# Mutating a nanobody against inorganic diphosphatase

The target was inorganic diphosphatase from Bacillota: MTSKQSIQKTQLSKTKKHTLKVTIDRPIGYTDKFGNVYPLNYGFVEGVIGGDGEEQDVYVLSRKISEPIDTFQGDLIAVITRNDDVEDKWVVAAPNENFTIEEIREKVHFIEQYFDSEIKLI

The starting nanobody, numbered sequentially along its chain, was: ELQLVESGGGLVQAGGSLTVSCAASGFTSSLAPMGWSRQAPGKERELVAYIKYDGTTYYEDTVKGRFTISRDNAKNTLYLQMNSLKPEDTAMYYCARLIPDDDGKEYWGQGTQVTVSG

Folding the sequences together gives this model.
Amino acid sequence: MTSKQSIQKTQLSKTKKHTLKVTIDRPIGYTDKFGNVYPLNYGFVEGVIGGDGEEQDVYVLSRKISEPIDTFQGDLIAVITRNDDVEDKWVVAAPNENFTIEEIREKVHFIEQYFDSEIKLI
Amino acid sequence: ELQLVESGGGLVQAGGSLTVSCAASGFTSSLAPMGWSRQAPGKERELVAYIKYDGTTYYEDTVKGRFTISRDNAKNTLYLQMNSLKPEDTAMYYCARLIPDDDGKEYWGQGTQVTVSG
Repeated sequence: MTSKQSIQKTQLSKTKKHTLKVTIDRPIGYTDKFGNVYPLNYGFVEGVIGGDGEEQDVYVLSRKISEPIDTFQGDLIAVITRNDDVEDKWVVAAPNENFTIEEIREKVHFIEQYFDSEIKLI
Repeated sequence: ELQLVESGGGLVQAGGSLTVSCAASGFTSSLAPMGWSRQAPGKERELVAYIKYDGTTYYEDTVKGRFTISRDNAKNTLYLQMNSLKPEDTAMYYCARLIPDDDGKEYWGQGTQVTVSG
């Protein structure tokens, strides 16, 4: 019977090797209660639990998709570590698309500006 | 480490005024919205007001016109000026740093009790 804790570490190792399925719950155009309008699709990876005990949050980057979507499949390309939060955020991109750290930082700035965060490419 | 310390609560008669304050430390960025929530006995915690770094504010309908939220970014201090207090305002008041990308996830202090008699 598998213990439920080290699951996050094991899940990250597996996801570096496989295409992830992302469920979008804040699509492009979503406006949150603070007035931030999402310029990218944002969601979570089903079955992967983040540091806060909820499913792992993901920014979706794509050079081709500029419309709101319900789901996305792609590769984990980066992890965003927040020094002032309890959990990391993942960055998922279409297979065979590459993004520099600078490009990722620009795309996620609309939210990450509120945090002290670091981006690590996978 | 983030620390939020509320103060200024107390007993006040209906129609009176009170200011509560919150000292924040351990933030490396002060851009996140900050706010006040309250919890009355037997009730769920509710967001009362928040203020963004640029000064934009939100107020819950039952406190509009009576409460004023303000923020001193240089001191990392948040204030809630409460005027025309009613017995229904009796609650524990909590300072919060609001997390824009995580619905319902907020960082809370220990709270300060406001009791309105009359």

Nothing was measured in a laboratory, and all structures and changes in binding were computed.

## 1. L31F/K105V

Predicted affinity fell with L31F in CDR1 and K105V in CDR3. One mutation added an aromatic ring and the other removed a positive charge, but neither the mutant nor the start could be placed reliably on the target, so contacts offered no explanation. The start remained the working design.

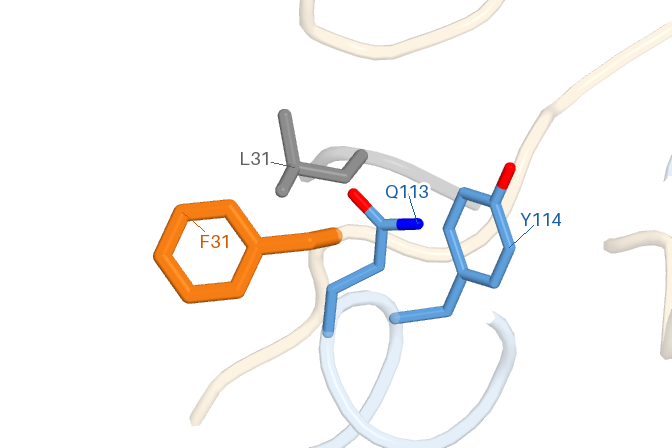
L31F is shown with target Gln113 and Tyr114, with the old side chain gray, the new one orange and target residues blue. Each close-up shows one of several predicted models, with close polar atoms joined by dashes; some don't hold up in repeat predictions, and the text doesn't count them.

## 2. A32F

A32F in CDR1 reduced predicted binding and was dropped. A methyl side chain became a bulky aromatic one, but with no dependable binding geometry before or after, the cause was unclear.

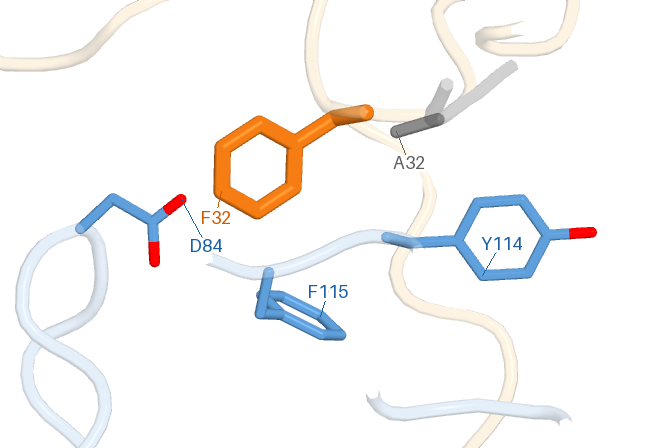
A32F is shown with target Asp84, Tyr114 and Phe115.

## 3. T28K/D101P

With T28K in CDR1 and D101P in CDR3, predicted affinity decreased. The pair made the binder more positive and introduced a backbone-restricting proline. Its placement stayed too uncertain to interpret, and the start was retained.

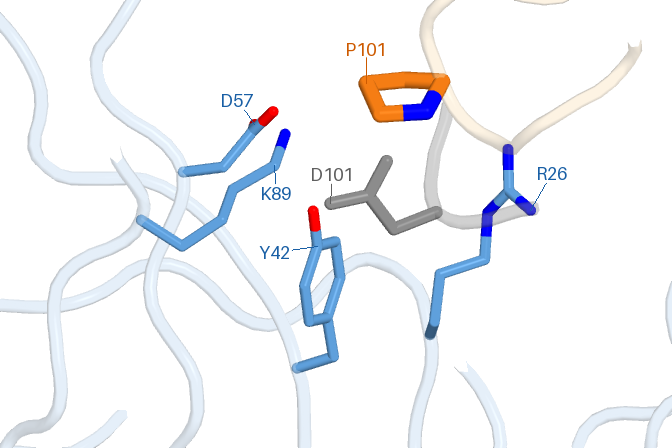
D101P is shown with target Arg26, Tyr42, Asp57 and Lys89, with the old binder overlaid on the new pose.

## 4. L98I

Predicted binding was improved by L98I in CDR3. The nanobody now took up a defined position, with its Ile98 against target Phe34 and Tyr114. Isoleucine is as large as leucine but branches nearer the backbone, which may have steadied the loop against these aromatic rings. This mutant became the working design.

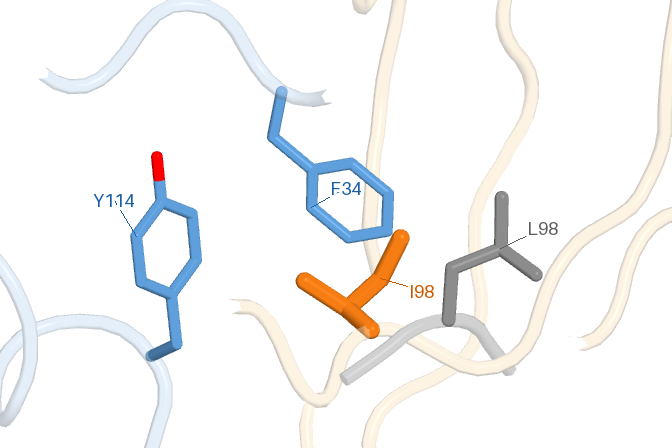
L98I is shown with target Phe34 and Tyr114.

## 5. R97I/K105R

The CDR3 pair R97I/K105R made predicted affinity fall sharply. Binder Arg97 had only grazed target Phe34, and binder Lys105 had brushed target Asp52 and Glu54, yet the mutant lost its defined position. Such faint contacts did not account for so large a loss. Neither mutation was kept.

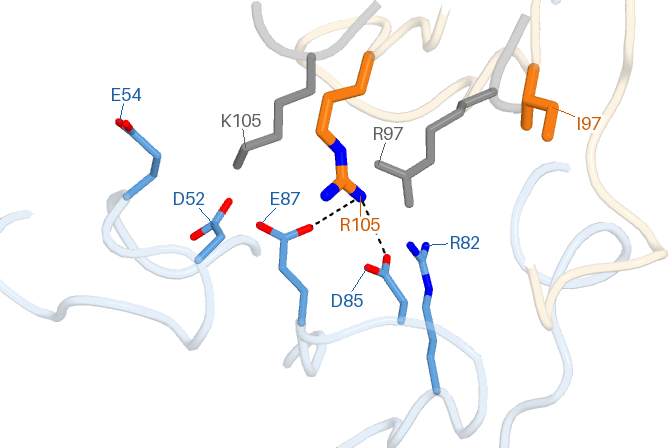
R97I and K105R are shown with target Asp52, Glu54, Arg82, Asp85 and Glu87.

## 6. L31Y/D103L

Combining L31Y in CDR1 with D103L in CDR3 greatly reduced predicted binding. Binder Leu31 had rested on target Asp84, while binder Asp103 had formed a salt bridge with target Arg26, despite lying near target Asp25. The mutant could not be placed reliably and was discarded. Losing the bridge may have hurt, although the larger residue at position 31 could also have contributed.

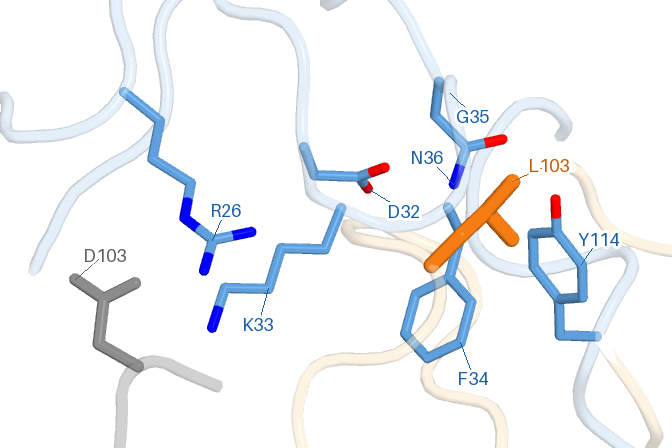
D103L is shown overlaid on the earlier design's pose, with target residues including Arg26, Lys33 and Phe34.

## 7. L31I/Y53N

Predicted affinity rose sharply with L31I in CDR1 and Y53N in CDR2. Both old side chains had lain against target Asp84. The nanobody shifted, bringing its Ile31 onto target Tyr114 and Phe115, while its Asn53 hydrogen-bonded to target Gln113 and touched target Tyr114.

Other binder residues changed partners too. Pro33 moved from target Phe115 to Tyr114, Tyr50 moved from target Tyr114 to Phe34, and Lys52 switched its hydrogen bond from the backbone of target Phe115 to that of Phe34. Aromatic rings probably suited a hydrophobic residue at position 31 better than a carboxylate had, but neither mutation was tested alone. Both entered the working design.

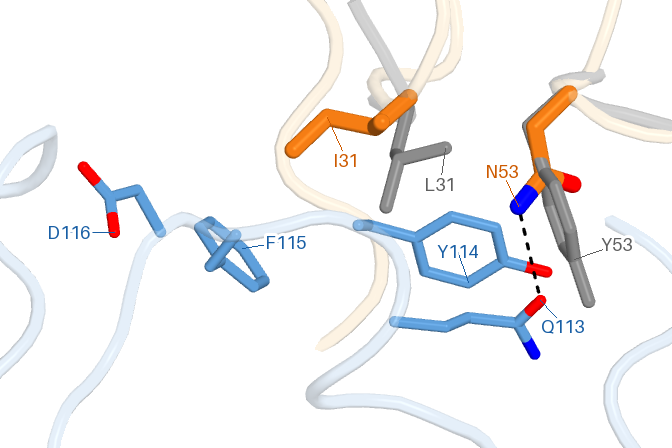
L31I and Y53N are shown with target Gln113, Tyr114, Phe115 and Asp116, with the old binder overlaid on the new pose.

## 8. K52T

After K52T in CDR2, predicted affinity decreased. Binder Lys52 had hydrogen-bonded to the backbone of target Phe34, whereas threonine, presumably too short, made no lasting contact. Elsewhere, binder Lys105 gained salt bridges to target Asp85 and Glu87, and binder Asp102 approached the like-charged target Asp57. Lys52 was retained.

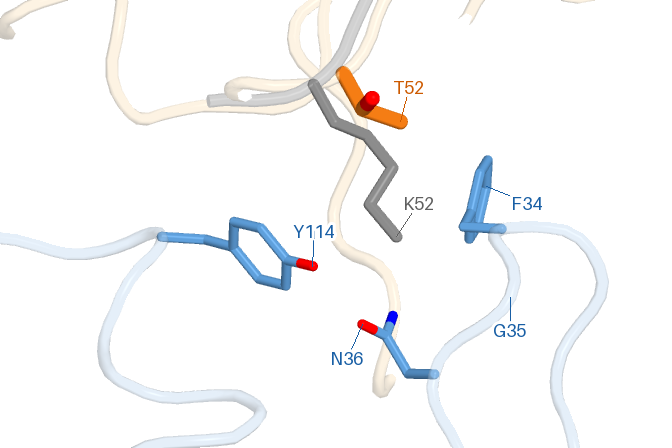
K52T is shown with target Phe34, Gly35, Asn36 and Tyr114.

## 9. R97N/G104F

Predicted binding was much reduced by R97N/G104F in CDR3. Binder Arg97 had formed a salt bridge with target Asp84, hydrogen-bonded to the target backbone at Asp84 and Tyr114, and leaned on target Phe115. Asparagine kept none of this. Binder Gly104 had skimmed target Lys33 and Phe34, and its replacement lay against target Asp32 and Phe34.

The nanobody also shifted, gaining some contacts but losing others, including the hydrogen bond from its Asp101 to target Tyr42. The missing arginine was a plausible cause, though this pair could not establish it. The working design stood.

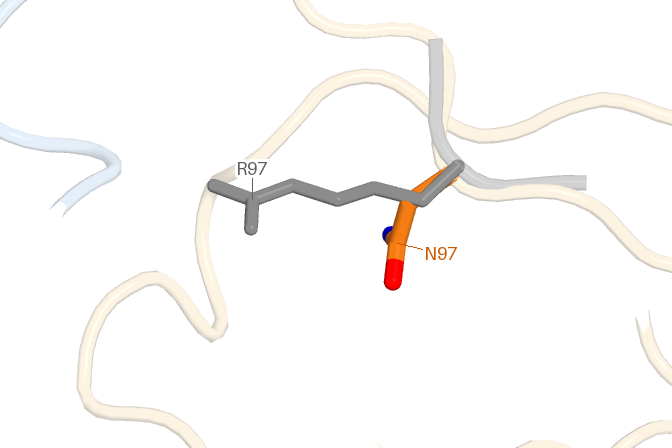
R97N is shown with the old binder overlaid on the new pose and no target residue near enough to draw.

## 10. Y58N/D102S

Y58N in CDR2 and D102S in CDR3 together brought a steep fall in predicted affinity. Binder Tyr58 had made no persistent contact, and binder Asp102 had sat near the acidic target residues Asp52, Glu54 and Glu87. Serine might have been expected to ease repulsion, yet the mutant had no reliable placement. The contacts left this unexplained, and the pair was dropped.

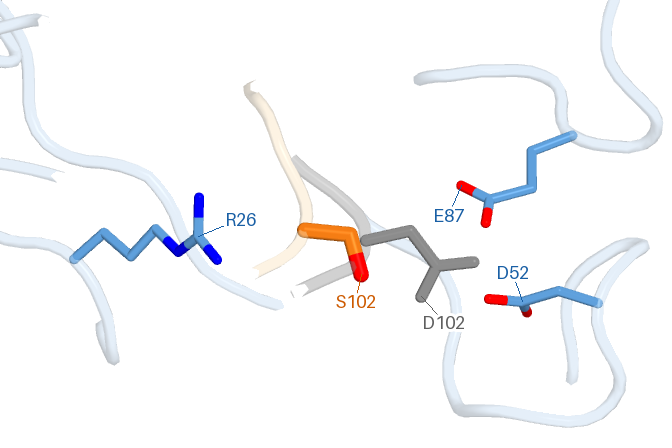
D102S is shown with target Arg26, Asp52 and Glu87.

## 11. P33L/I99E

Predicted binding was essentially unchanged by P33L in CDR1 with I99E in CDR3. Binder Leu33 kept proline's contact with target Tyr114 and also reached target Phe34. Binder Glu99 still touched target Phe115 but brought a negative charge near target Asp85, which lost its hydrogen bond to binder Tyr107. Gains and losses may have cancelled, and the working design stayed as it was.

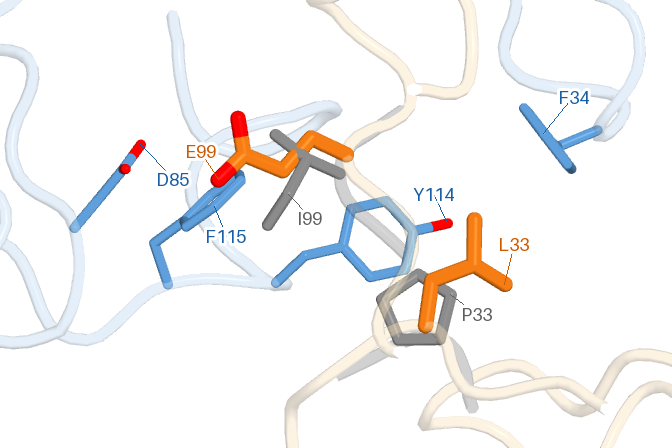
P33L and I99E are shown with target Phe34, Asp85, Tyr114 and Phe115.

## 12. Y50D

With Y50D in CDR2, predicted affinity decreased greatly. Binder Tyr50 had rested against target Phe34, but aspartate found no stable partner, and binder Asp101 lost its hydrogen bond to target Tyr42. A short, charged side chain was probably a poor way to cover an aromatic ring. Tyrosine stayed.

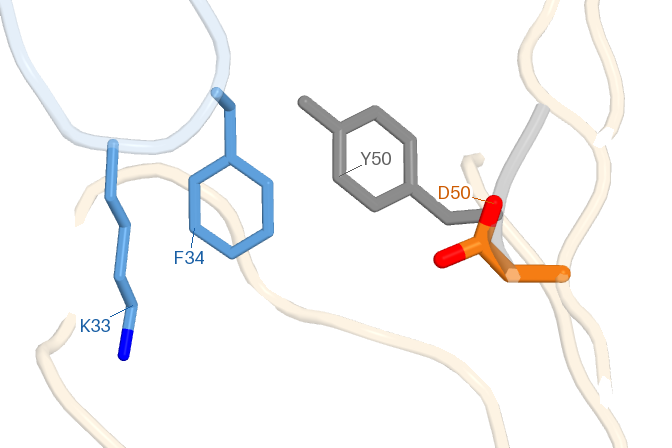
Y50D is shown with target Lys33 and Phe34.

## 13. I98T

I98T in CDR3 strongly reduced predicted binding. Both side chains touched target Phe34, and binder Asp101 even gained packing against target Tyr42, so the contacts alone did not explain the loss. Threonine shares isoleucine's branching but is smaller and polar, suggesting that hydrophobic bulk mattered as well as shape. Isoleucine was kept.

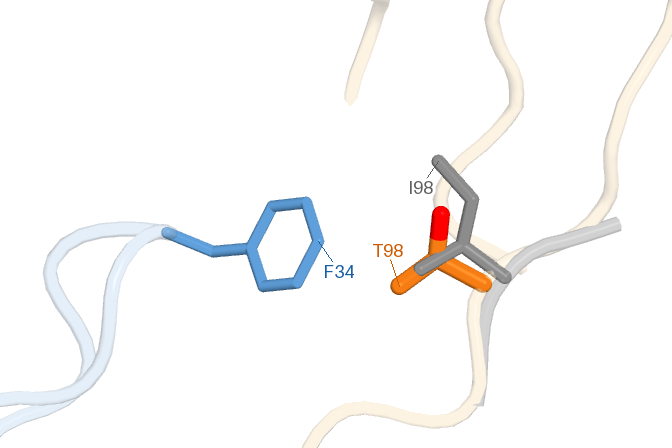
I98T is shown with target Phe34.

## 14. R97L

Predicted affinity fell steeply with R97L in CDR3. Leucine could supply neither arginine's salt bridge to target Asp84 nor its hydrogen bonds to the target backbone, and the nanobody lost its defined position. This single mutation isolated the importance of binder Arg97 and agreed with both earlier pairs that had replaced it. Arginine remained.

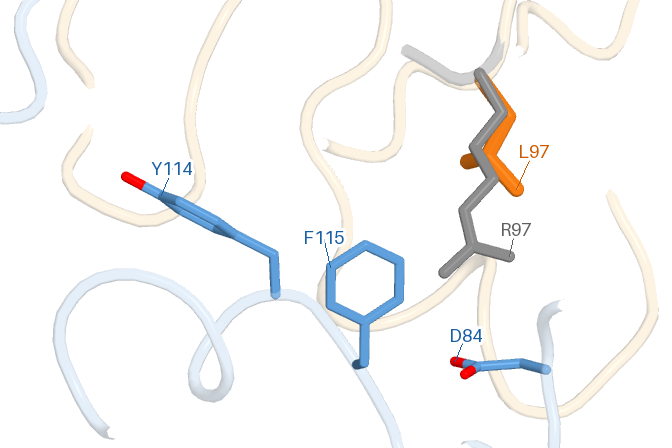
R97L is shown overlaid on the earlier design's pose, with target Asp84, Tyr114 and Phe115.

## 15. D103Y

A decrease in predicted affinity followed D103Y in CDR3. Binder Asp103 had formed a salt bridge with target Arg26, whereas tyrosine only brushed target Arg26 and Lys33. These basic neighbours apparently favoured a negative charge over a large neutral ring, and the mutation was set aside.

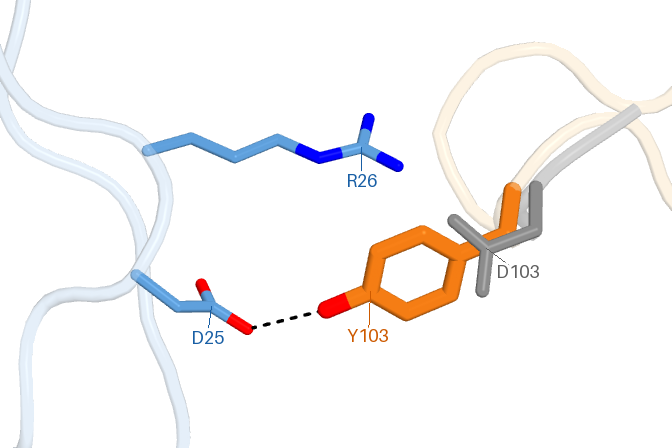
D103Y is shown with target Asp25 and Arg26.

## 16. Y50E/I99F

Pairing Y50E in CDR2 with I99F in CDR3 reduced predicted binding. Like their predecessors, binder Glu50 touched target Phe34 and binder Phe99 touched target Phe115. Among other changes, binder Asp101 traded its hydrogen bond to target Tyr42 for one from its own backbone to target Arg26. Placing a charge against target Phe34 may have been costly, but the two mutations were not separated. Neither was carried forward.

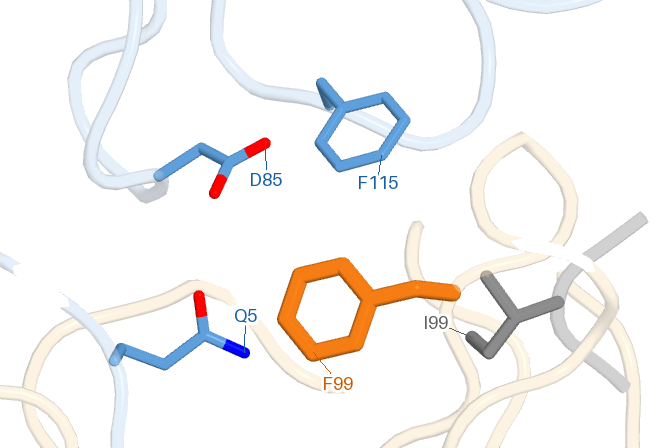
I99F is shown with target Gln5, Asp85 and Phe115.

## 17. P33L

Predicted affinity increased with P33L alone in CDR1. Binder Leu33 again reached target Phe34 as well as Tyr114, and binder Pro100 gained contact with target Ile111. The longer side chain probably covered the aromatic patch more fully. Comparison with mutant 11 suggested that I99E had masked this benefit. The mutation joined the working design.

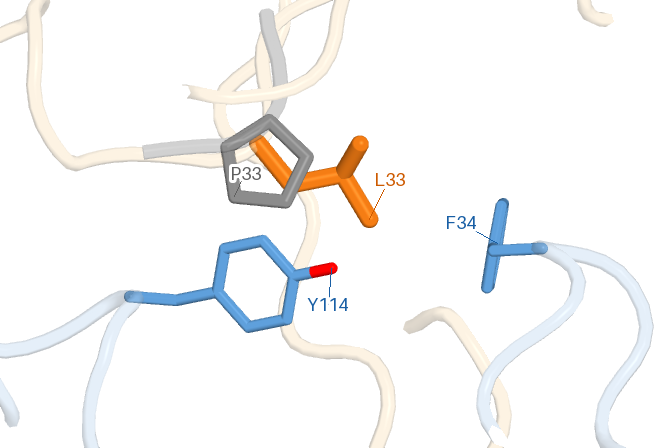
P33L is shown with target Phe34 and Tyr114.

## The final design

The best design, L31I/P33L/Y53N/L98I, had far higher predicted affinity than the start and a confidently modelled interface.

Its sequence was: ELQLVESGGGLVQAGGSLTVSCAASGFTSSIALMGWSRQAPGKERELVAYIKNDGTTYYEDTVKGRFTISRDNAKNTLYLQMNSLKPEDTAMYYCARIIPDDDGKEYWGQGTQVTVSG

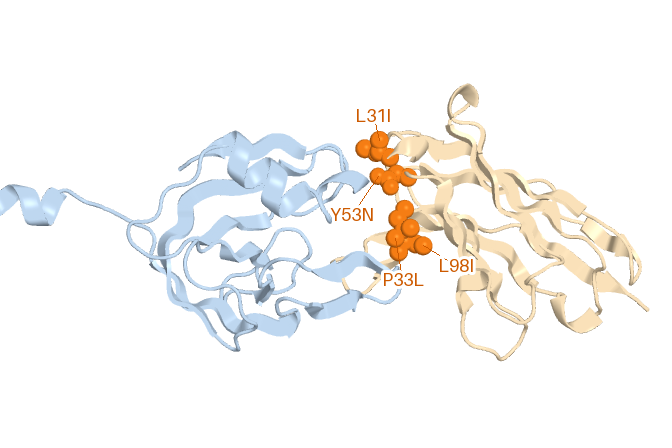
The whole final complex is shown with the target pale blue, the binder pale orange and side chains that differ from the start as orange spheres.

## What this target wants from a binder

The predictions favoured hydrophobic cover for target Phe34, Tyr114 and Phe115. Single mutations supported leucine at binder position 33, tyrosine at 50 and isoleucine at 98. Binder Ile99 and Pro100 lay on the same patch, as did Ile31 and Asn53, which were supported only as a pair.

Around that patch, the predictions favoured well-placed charges: binder Arg97 for target Asp84 and the nearby backbone, binder Asp103 for target Arg26, and the long binder Lys52 for the backbone of target Phe34. Binder Asp101 engaged target Tyr42, Arg82 and Lys89, though it was never mutated alone.

They disfavoured replacing binder Arg97, shortening Lys52, neutralising Asp103, and putting small polar or acidic side chains at positions 50 and 98. An acid at position 99, beside target Asp85, also appeared to carry a cost.